A binder for this site on a bacterial glutaredoxin had to pair up a cluster of acidic side chains while also covering exposed tyrosines, a methionine and a glycine-rich loop, so charge and shape had to be matched together.

Target sequence: MIELYLSEHCPYCVKVRNAMEEMQIPYVLRPVIVRSETPIALELKGRGGKAQVPYLVDPDRNVEMYESDDIIDYVRKHSDALLSE

Starting antibody Fv: VH: EVQLQESGPSLVKPSQTLSLTCSVTGDSVSSNDWSWIRKFPGNKLEYMGYIDIEGDTEYHPSLKSRISITRDTSKNQHYLQLSSVTTEDTATYYCANYRGSYWGEGTLVTVSA VL: DIVLTQSPATLSVTPGDSVSLSCRASQSIFKNLHWYQQKSHESPRLLIKYIQLLHSGIPSRFSGSGSGTDFTLSINSVETEDFGMYFCQQSFDEIRTFGGGTKLEIK

Predicted structure:
């Protein structure tokens, strides 16, 4: 299952959340408080190098990326695999 | 299908301002982030900066004092202004979306007395 | 300021050869490395994003690998339309930078 590091008020994160709802793809939300030192923000910094949102992790395909439109494009291209169990 | 087209003068005199327009079709200028990139003689590419969906800009530090990227949502265009040009600004100028998946054809701008 | 160093500067090959182009970053950029192709008189064309993900319409003979600071673009069985310039580009910084390029030319 893919993981998404998101902040509620970030416009780029809203764009990703709306796209995931449209595609009906389940994901693990990792809620980030931007510019904080919470455990999730520190985890994100360790994985991607910056505590920046949105961030995608697809552990099954060894894929990680920033950029909302890249994330949406990636999930759309892999939607069949991400929906299958 | 997104298409980008650069337009503007091909010759600019030193100390003048270089002004280029990127016309966008197939997408709304307000719905994407847009970049300007230039290619110098000798095949060196330089990322000049971008404007995001909120209208905020980020610029290459070496250009920050003389670059401006703006947009006009009613005309579906975004713009590059580079002030105080020298012959070292001679390059082919490209507009692109921030993701780098769509590029204009590029326009050669020569800075010469 | 993240410097990307590409090697070799020029690579001369015969169609059908398989090749690898190197890109080295001056610091870790994690997975934020992308590849572009630019043929004479054309705009740059996105080939690969995030090390290994082929962009739409890019032939499967192109592939990418690497991590952190060392990255490779591979072309399996070079075709005549593949000759041109290849650039790596990082997106880890807010202002992106390009490598100096590798020219792939016919032997």
């Amino acid at each position: 299952m893919i993981e998404l590091y998101l902040s509620e008020h970030c416009p780029y994160c809203v764009k990703v959340r709306n796209a995931m709802e449209e595609m009906q793809i389940p994901y693990v939300l990792r809620p980030v408080i931007v510019r904080s030192e919470t455990p999730i923000a520190l985890e994100l910094k360790g994985r991607g190098g910056k505590a920046q949102v949105p961030y995608l992790v697809d552990p099954d395909r060894n894929v990680e990326m920033y950029e909302s439109d890249d994330i949406i494009d990636y999930v759309r291209k892999h939607s069949d695999a991400l929906l299958s169990e | 299908e997104v298409q980008l087209q650069e337009s503007g003068p091909s010759l600019v005199k030193p100390s003048q301002t270089l002004s280029l327009t990127c016309s966008v079709t197939g997408d709304s200028v307000s719905s994407n982030d847009w970049s300007w990139i230039r290619k110098f003689p000798g095949n060196k590419l330089e990322y000049m900066g971008y404007i995001d969906i909120e209208g905020d800009t980020e610029y290459h530090p070496s250009l920050k004092s003389r670059i401006s990227i703006t947009r006009d949502t009613s005309k579906n265009q975004h713009y590059l202004q580079l002030s105080s040009v020298t012959t070292e600004d001679t390059a082919t100028y490209y507009c692109a979306n921030y993701r780098g998946s769509y590029w204009g054809e590029g326009t050669l701008v020569t800075v010469s007395a | 300021d993240i410097v990307l160093t590409q090697s070799p500067a020029t690579l001369s090959v015969t169609p059908g050869d398989s090749v690898s182009l190197s890109c080295r970053a001056s610091q870790s950029i994690f997975k934020n490395l992308h590849w572009y192709q630019q043929k004479s008189h054309e705009s740059p064309r996105l080939l690969i994003k995030y090390i290994q993900l082929l962009h739409s319409g890019i032939p499967s003979r192109f592939s990418g690998s690497g991590s952190g600071t060392d990255f490779t673009l591979s072309i399996n069985s070079v075709e005549t339309e593949d000759f041109g310039m290849y650039f790596c580009q990082q997106s880890f910084d807010e202002i992106r930078t390009f490598g100096g390029g590798t020219k792939l030319e016919i032997k």

All structures and binding effects here were computed, and none was measured. Numbering runs sequentially along each chain. Binder residues are marked HC (heavy chain) or LC (light chain), and unmarked residues are the target's.

Step 1 was HC S31W with LC Y50Q. HC Ser31 had grazed Lys15, while LC Tyr50 in CDR-L2 had packed against Met65 and Asp70 and hydrogen-bonded to Asp70 and the Tyr66 backbone. As a result of these mutations, predicted affinity fell sharply. No reliable complex emerged, leaving the cause unresolved.

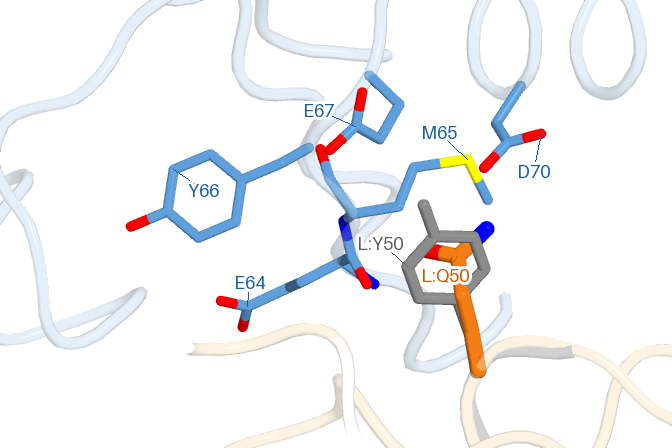
LC Y50Q is overlaid on the earlier pose near Met65, Tyr66 and Asp70, with the old side chain gray, the new one orange and target residues blue. The close-ups each come from a single predicted structure, whose polar contacts are dashed; the text follows the consensus of the predictions, so the two can differ.

Step 2, LC Y50N/S56T, replaced the same tyrosine and a serine that brushed Lys77. Judged against the current lead, still the starting design, it conferred essentially no change in predicted binding. LC Asn50 only skimmed Met65 and Asp70, but LC Thr56 hydrogen-bonded to Lys77, perhaps compensating. The pair was not kept.

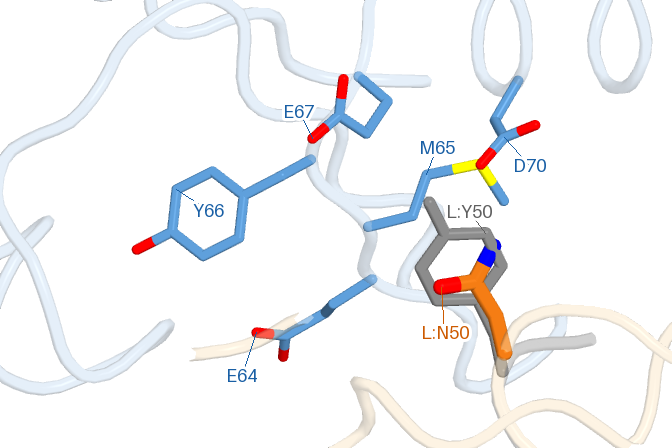
LC Y50N is shown with Met65, Tyr66 and Asp70.

Step 3, LC N32Y/Y50F/Q52Y, removed the tyrosine's hydroxyl and enlarged residues lying loosely against Gly48 and Tyr66 (LC Asn32) and Arg61 through Val63 (LC Gln52). This binder was predicted to engage the target far less tightly than the current lead. It could not be placed confidently, possibly because the added rings caused crowding.

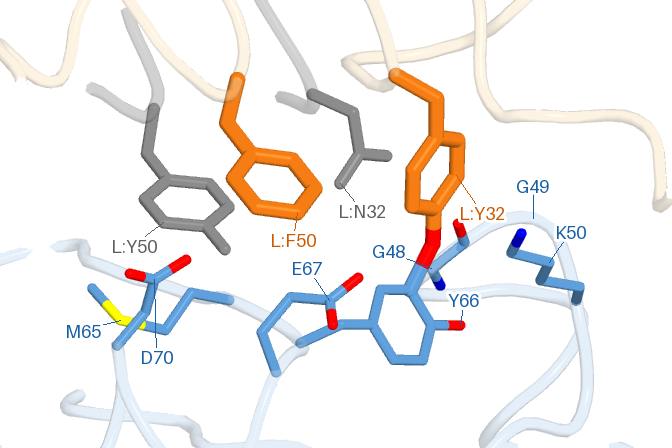
LC N32Y/Y50F is shown with Gly48, Met65, Tyr66 and Asp70.

Step 4 combined HC S31T, beside Lys15, with LC L53F, where leucine had rested on Val63 and Tyr74. The pair weakened predicted binding. LC Phe53 kept both partners and HC Thr31 made a backbone hydrogen bond to Lys15. However, LC Phe30 lost Arg47 and LC Lys49 stopped packing on Asp70, suggesting an unfavorable shift.

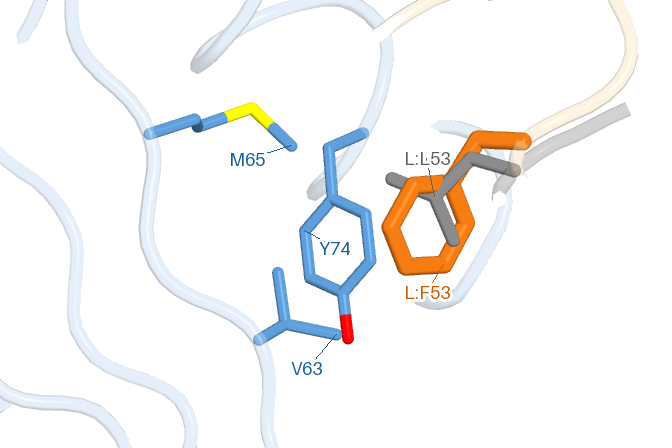
LC L53F is shown with Val63, Met65 and Tyr74.

Step 5 paired HC D52L, at the fringe of Tyr12, with LC Y50N, over Met65 and Asp70. As a result, computed affinity decreased. Both new residues made only glancing contact, and without the Lys77 bond of step 2, the tyrosine's loss may have been insufficiently offset.

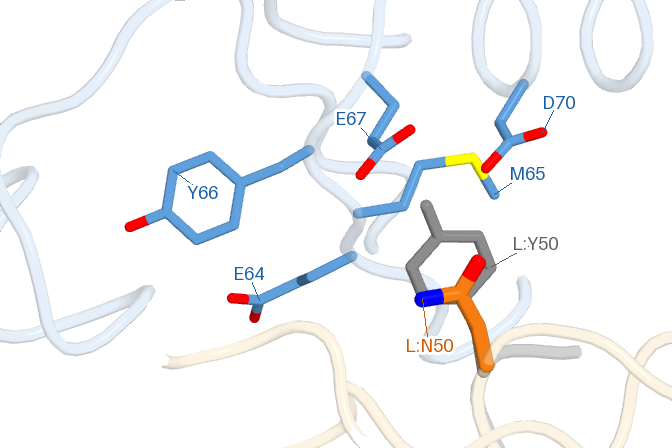
LC Y50N is shown with Glu64, Met65 and Asp70.

Step 6 was HC D33L with LC F30G/Y50E. Besides LC Tyr50, it replaced HC Asp33, hydrogen-bonded to Tyr12, and LC Phe30, which covered Arg47 through Gly49. Judged against the current lead, it conferred greatly diminished predicted binding. No dependable pose was found, plausibly because established contacts were stripped away and a carboxylate was put near Asp70.

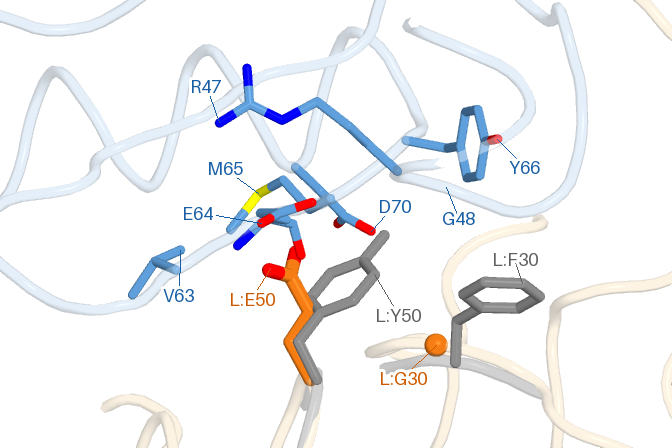
LC F30G/Y50E is overlaid on the earlier pose near Arg47, Gly48, Met65 and Asp70.

Step 7, LC Y50L/S56G, revisited the tyrosine on Asp70 and the serine near Lys77. This binder was expected to engage much less tightly than the current lead. Its placement was uncertain, but neither new side chain could have donated a hydrogen bond.

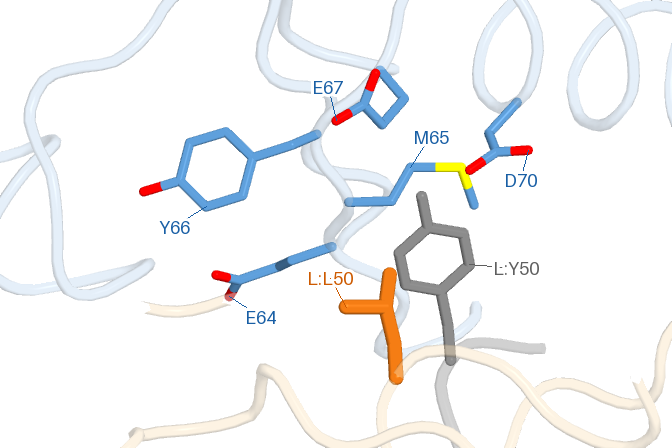
LC Y50L is shown with Met65, Tyr66 and Asp70.

Step 8 joined HC S31R, near Lys15, to LC F92L in CDR-L3, where phenylalanine had packed on Gly49 and Lys50 and bonded to Lys50 through its backbone. The pair improved predicted binding and became the current lead. LC Leu92 preserved those contacts, while HC Arg31 remained peripheral. LC Asn32 now bonded to the Gly48 backbone and packed on Tyr66, suggesting closer seating, although HC Asp33 approached the like-charged Glu67.

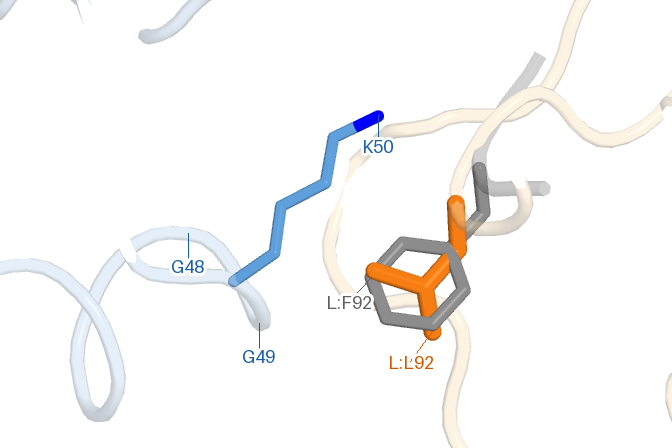
LC F92L is shown with Gly48, Gly49 and Lys50.

Step 9 was HC E54F/Y98K with LC F30Y. HC Glu54 had grazed Pro11, HC Tyr98 had packed on Glu67, and LC Phe30 had covered Arg47 through Gly49. As a result of the mutations, predicted affinity increased, and all were carried forward. HC Phe54 packed on Pro11, LC Tyr30 kept the loop contacts, and HC Lys98 lay loosely near Glu67. Aromatic packing on proline and complementary charge could each have helped.

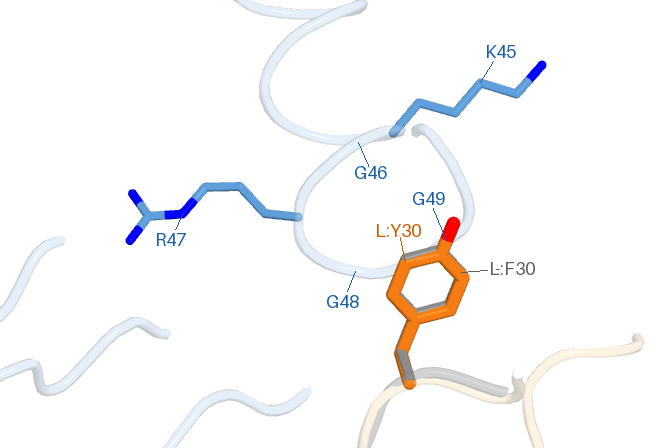
LC F30Y is shown with Arg47, Gly48 and Gly49.

Step 10 coupled LC Y50F, over Asp70, with HC I53L, where isoleucine had packed on Pro11 and Tyr12. Judged against the current lead, it conferred diminished predicted binding. HC Leu53 lost Pro11, and LC Phe50 still packed but made no hydrogen bonds. Either loss could have mattered.

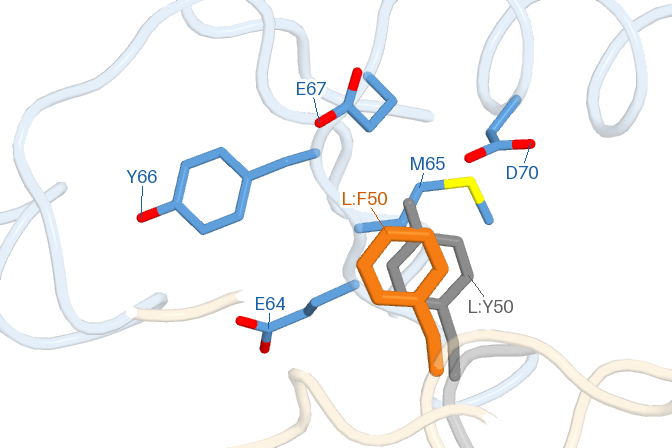
LC Y50F is shown with Met65, Tyr66 and Asp70.

Step 11, HC I53M with LC Y50L, altered those same contacts. This binder was modelled as engaging far less tightly than the current lead. HC Met53 also missed Pro11, and LC Leu50 packed only on Met65. Leaving Asp70 without either the ring or its hydroxyl probably added to the cost.

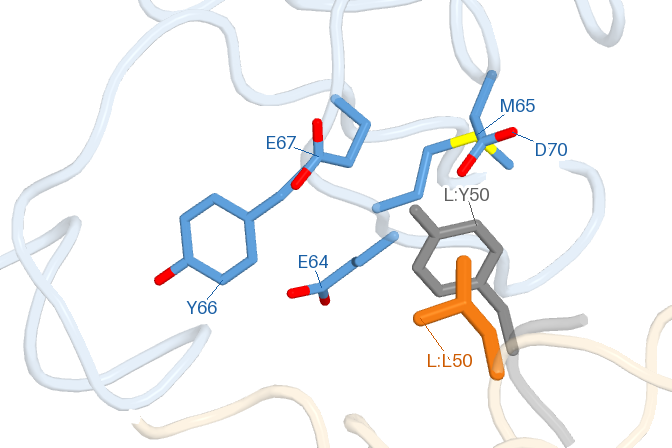
LC Y50L is shown with Met65, Glu67 and Asp70.

Step 12, LC Q52R/L53Y/L92A, changed the glutamine skirting Arg61 through Val63, the leucine on Val63 and Tyr74, and the leucine on Gly49 and Lys50. It weakened predicted binding. LC Arg52 bonded to the Arg61 and Asn62 backbones, and LC Tyr53 to Asp73 and the Tyr74 backbone. Yet packing on Val63 disappeared and LC Ala92 scarcely reached Lys50, so the new bonds apparently did not repay the lost packing.

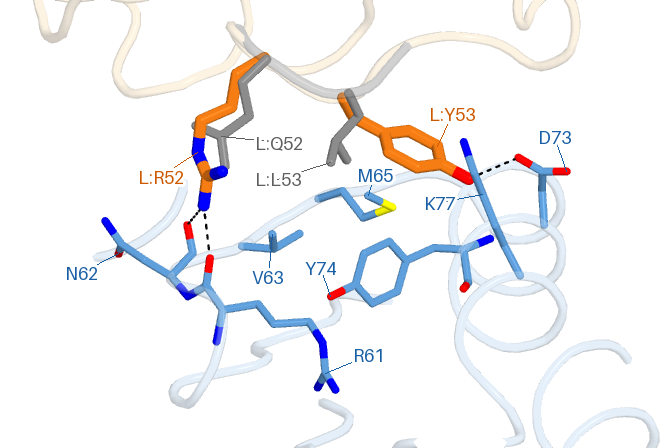
LC Q52R/L53Y is shown with Arg61, Asn62, Asp73 and Tyr74.

Step 13 combined LC Y50M, over Met65 and Asp70, with HC R99Y in CDR-H3, where arginine had packed on Asp69 and Asp70 and formed salt bridges with Asp70 and Asp73. As a result, computed affinity dropped steeply. HC Tyr99 contacted Glu67 and Asp69, and LC Met50 packed only on Met65. Both had let go of Asp70, a likely cause.

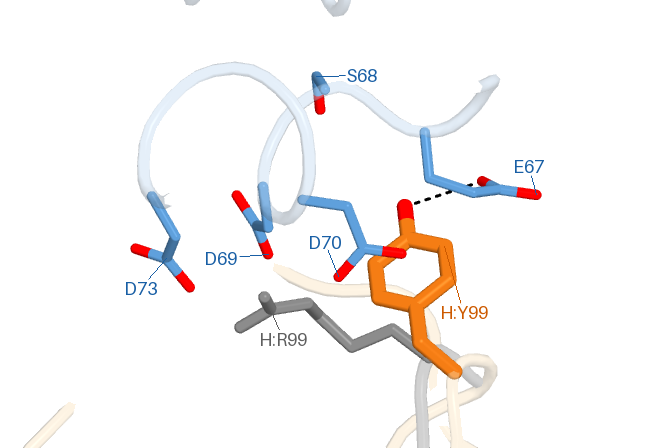
HC R99Y is shown with Glu67, Asp69, Asp70 and Asp73.

Step 14 was HC D52L with LC K49L/L92Y. HC Asp52 had brushed Tyr12, the framework residue LC Lys49 had salt-bridged Asp70, and LC Leu92 had lain on Gly49 and Lys50. Judged against the current lead, it conferred much weaker predicted binding. HC Leu52 stayed marginal, and LC Tyr92 bonded to the Gly49 backbone but stopped packing on Lys50. Uncharged LC Leu49 forfeited the salt bridge, plausibly a major loss.

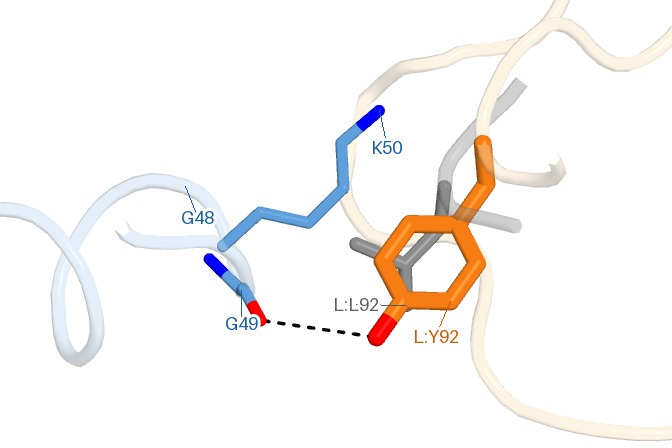
LC L92Y is shown with Gly48, Gly49 and Lys50.

Step 15, LC Y50L/L92T, replaced the tyrosine on Asp70 and the leucine on Gly49 and Lys50. This binder was predicted to engage far less tightly than the current lead. LC Leu50 again held only Met65, LC Thr92 hardly met the loop, and packing on Tyr66 and Tyr74 lapsed, suggesting a broadly loosened interface.

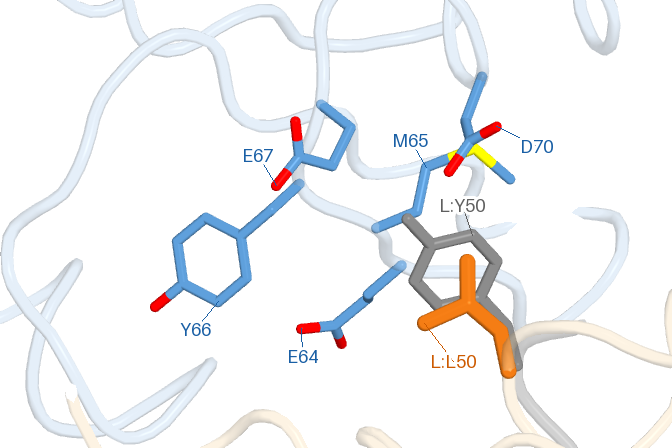
LC Y50L is shown with Glu64, Met65 and Asp70.

Step 16 paired HC R31A, at the edge of Lys15, with LC Y50W, over Met65 and Asp70. The pair improved predicted binding and was kept. LC Trp50 spread across Met65, Tyr66 and Glu67 while still hydrogen-bonding to Asp70, and LC Lys49 gained a salt bridge to Glu67. HC Ala31 remained peripheral, and LC Leu92 lost Lys50. A broad ring with a donor probably suited this patch, though removing positive charge near Lys15 may also have helped.

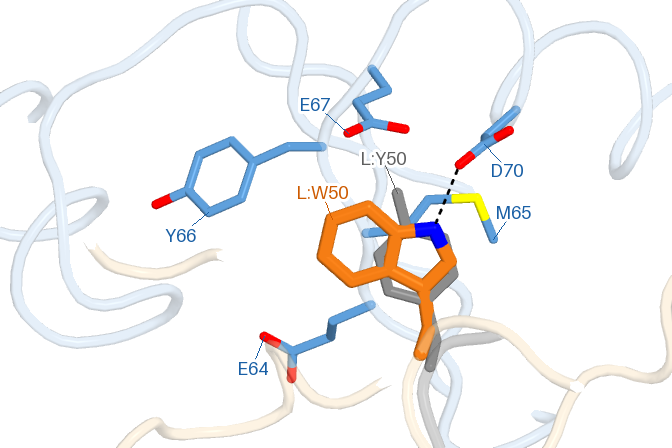
LC Y50W is shown with Met65, Tyr66, Glu67 and Asp70.

This design was the best overall, with a confidently modelled interface and far stronger predicted binding than the start. It carried HC S31A/E54F/Y98K and LC F30Y/Y50W/F92L.

Final sequence: VH: EVQLQESGPSLVKPSQTLSLTCSVTGDSVSANDWSWIRKFPGNKLEYMGYIDIFGDTEYHPSLKSRISITRDTSKNQHYLQLSSVTTEDTATYYCANKRGSYWGEGTLVTVSA VL: DIVLTQSPATLSVTPGDSVSLSCRASQSIYKNLHWYQQKSHESPRLLIKWIQLLHSGIPSRFSGSGSGTDFTLSINSVETEDFGMYFCQQSLDEIRTFGGGTKLEIK

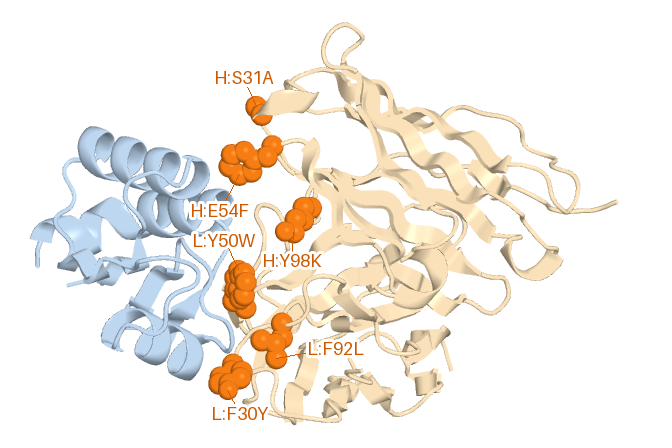
The final complex is shown with the target pale blue, the binder pale orange and side chains differing from the start as orange spheres.

Because mutations always came in groups, individual contributions remained inferences. The predictions favored positive charge against Glu67, Asp70 and Asp73, supplied by HC Arg99, LC Lys49 and LC Arg96. At LC 50 they favored an aromatic hydrogen-bond donor, with tryptophan in the best design, although asparagine was tolerated alongside LC S56T.

Around this center, they favored HC Ile53 and Phe54 on Pro11, a ring at LC 30 over the glycine loop, and leucines at LC 53 and 92. Polar links from HC Asp33 to Tyr12, LC Lys31 to Asn62 and LC Asn32 to Gly48 completed the interface. The changes to avoid, on these predictions, were neutralizing Asp70's partners, putting an aliphatic or acidic side chain at LC 50, and trading close packing for peripheral hydrogen bonds.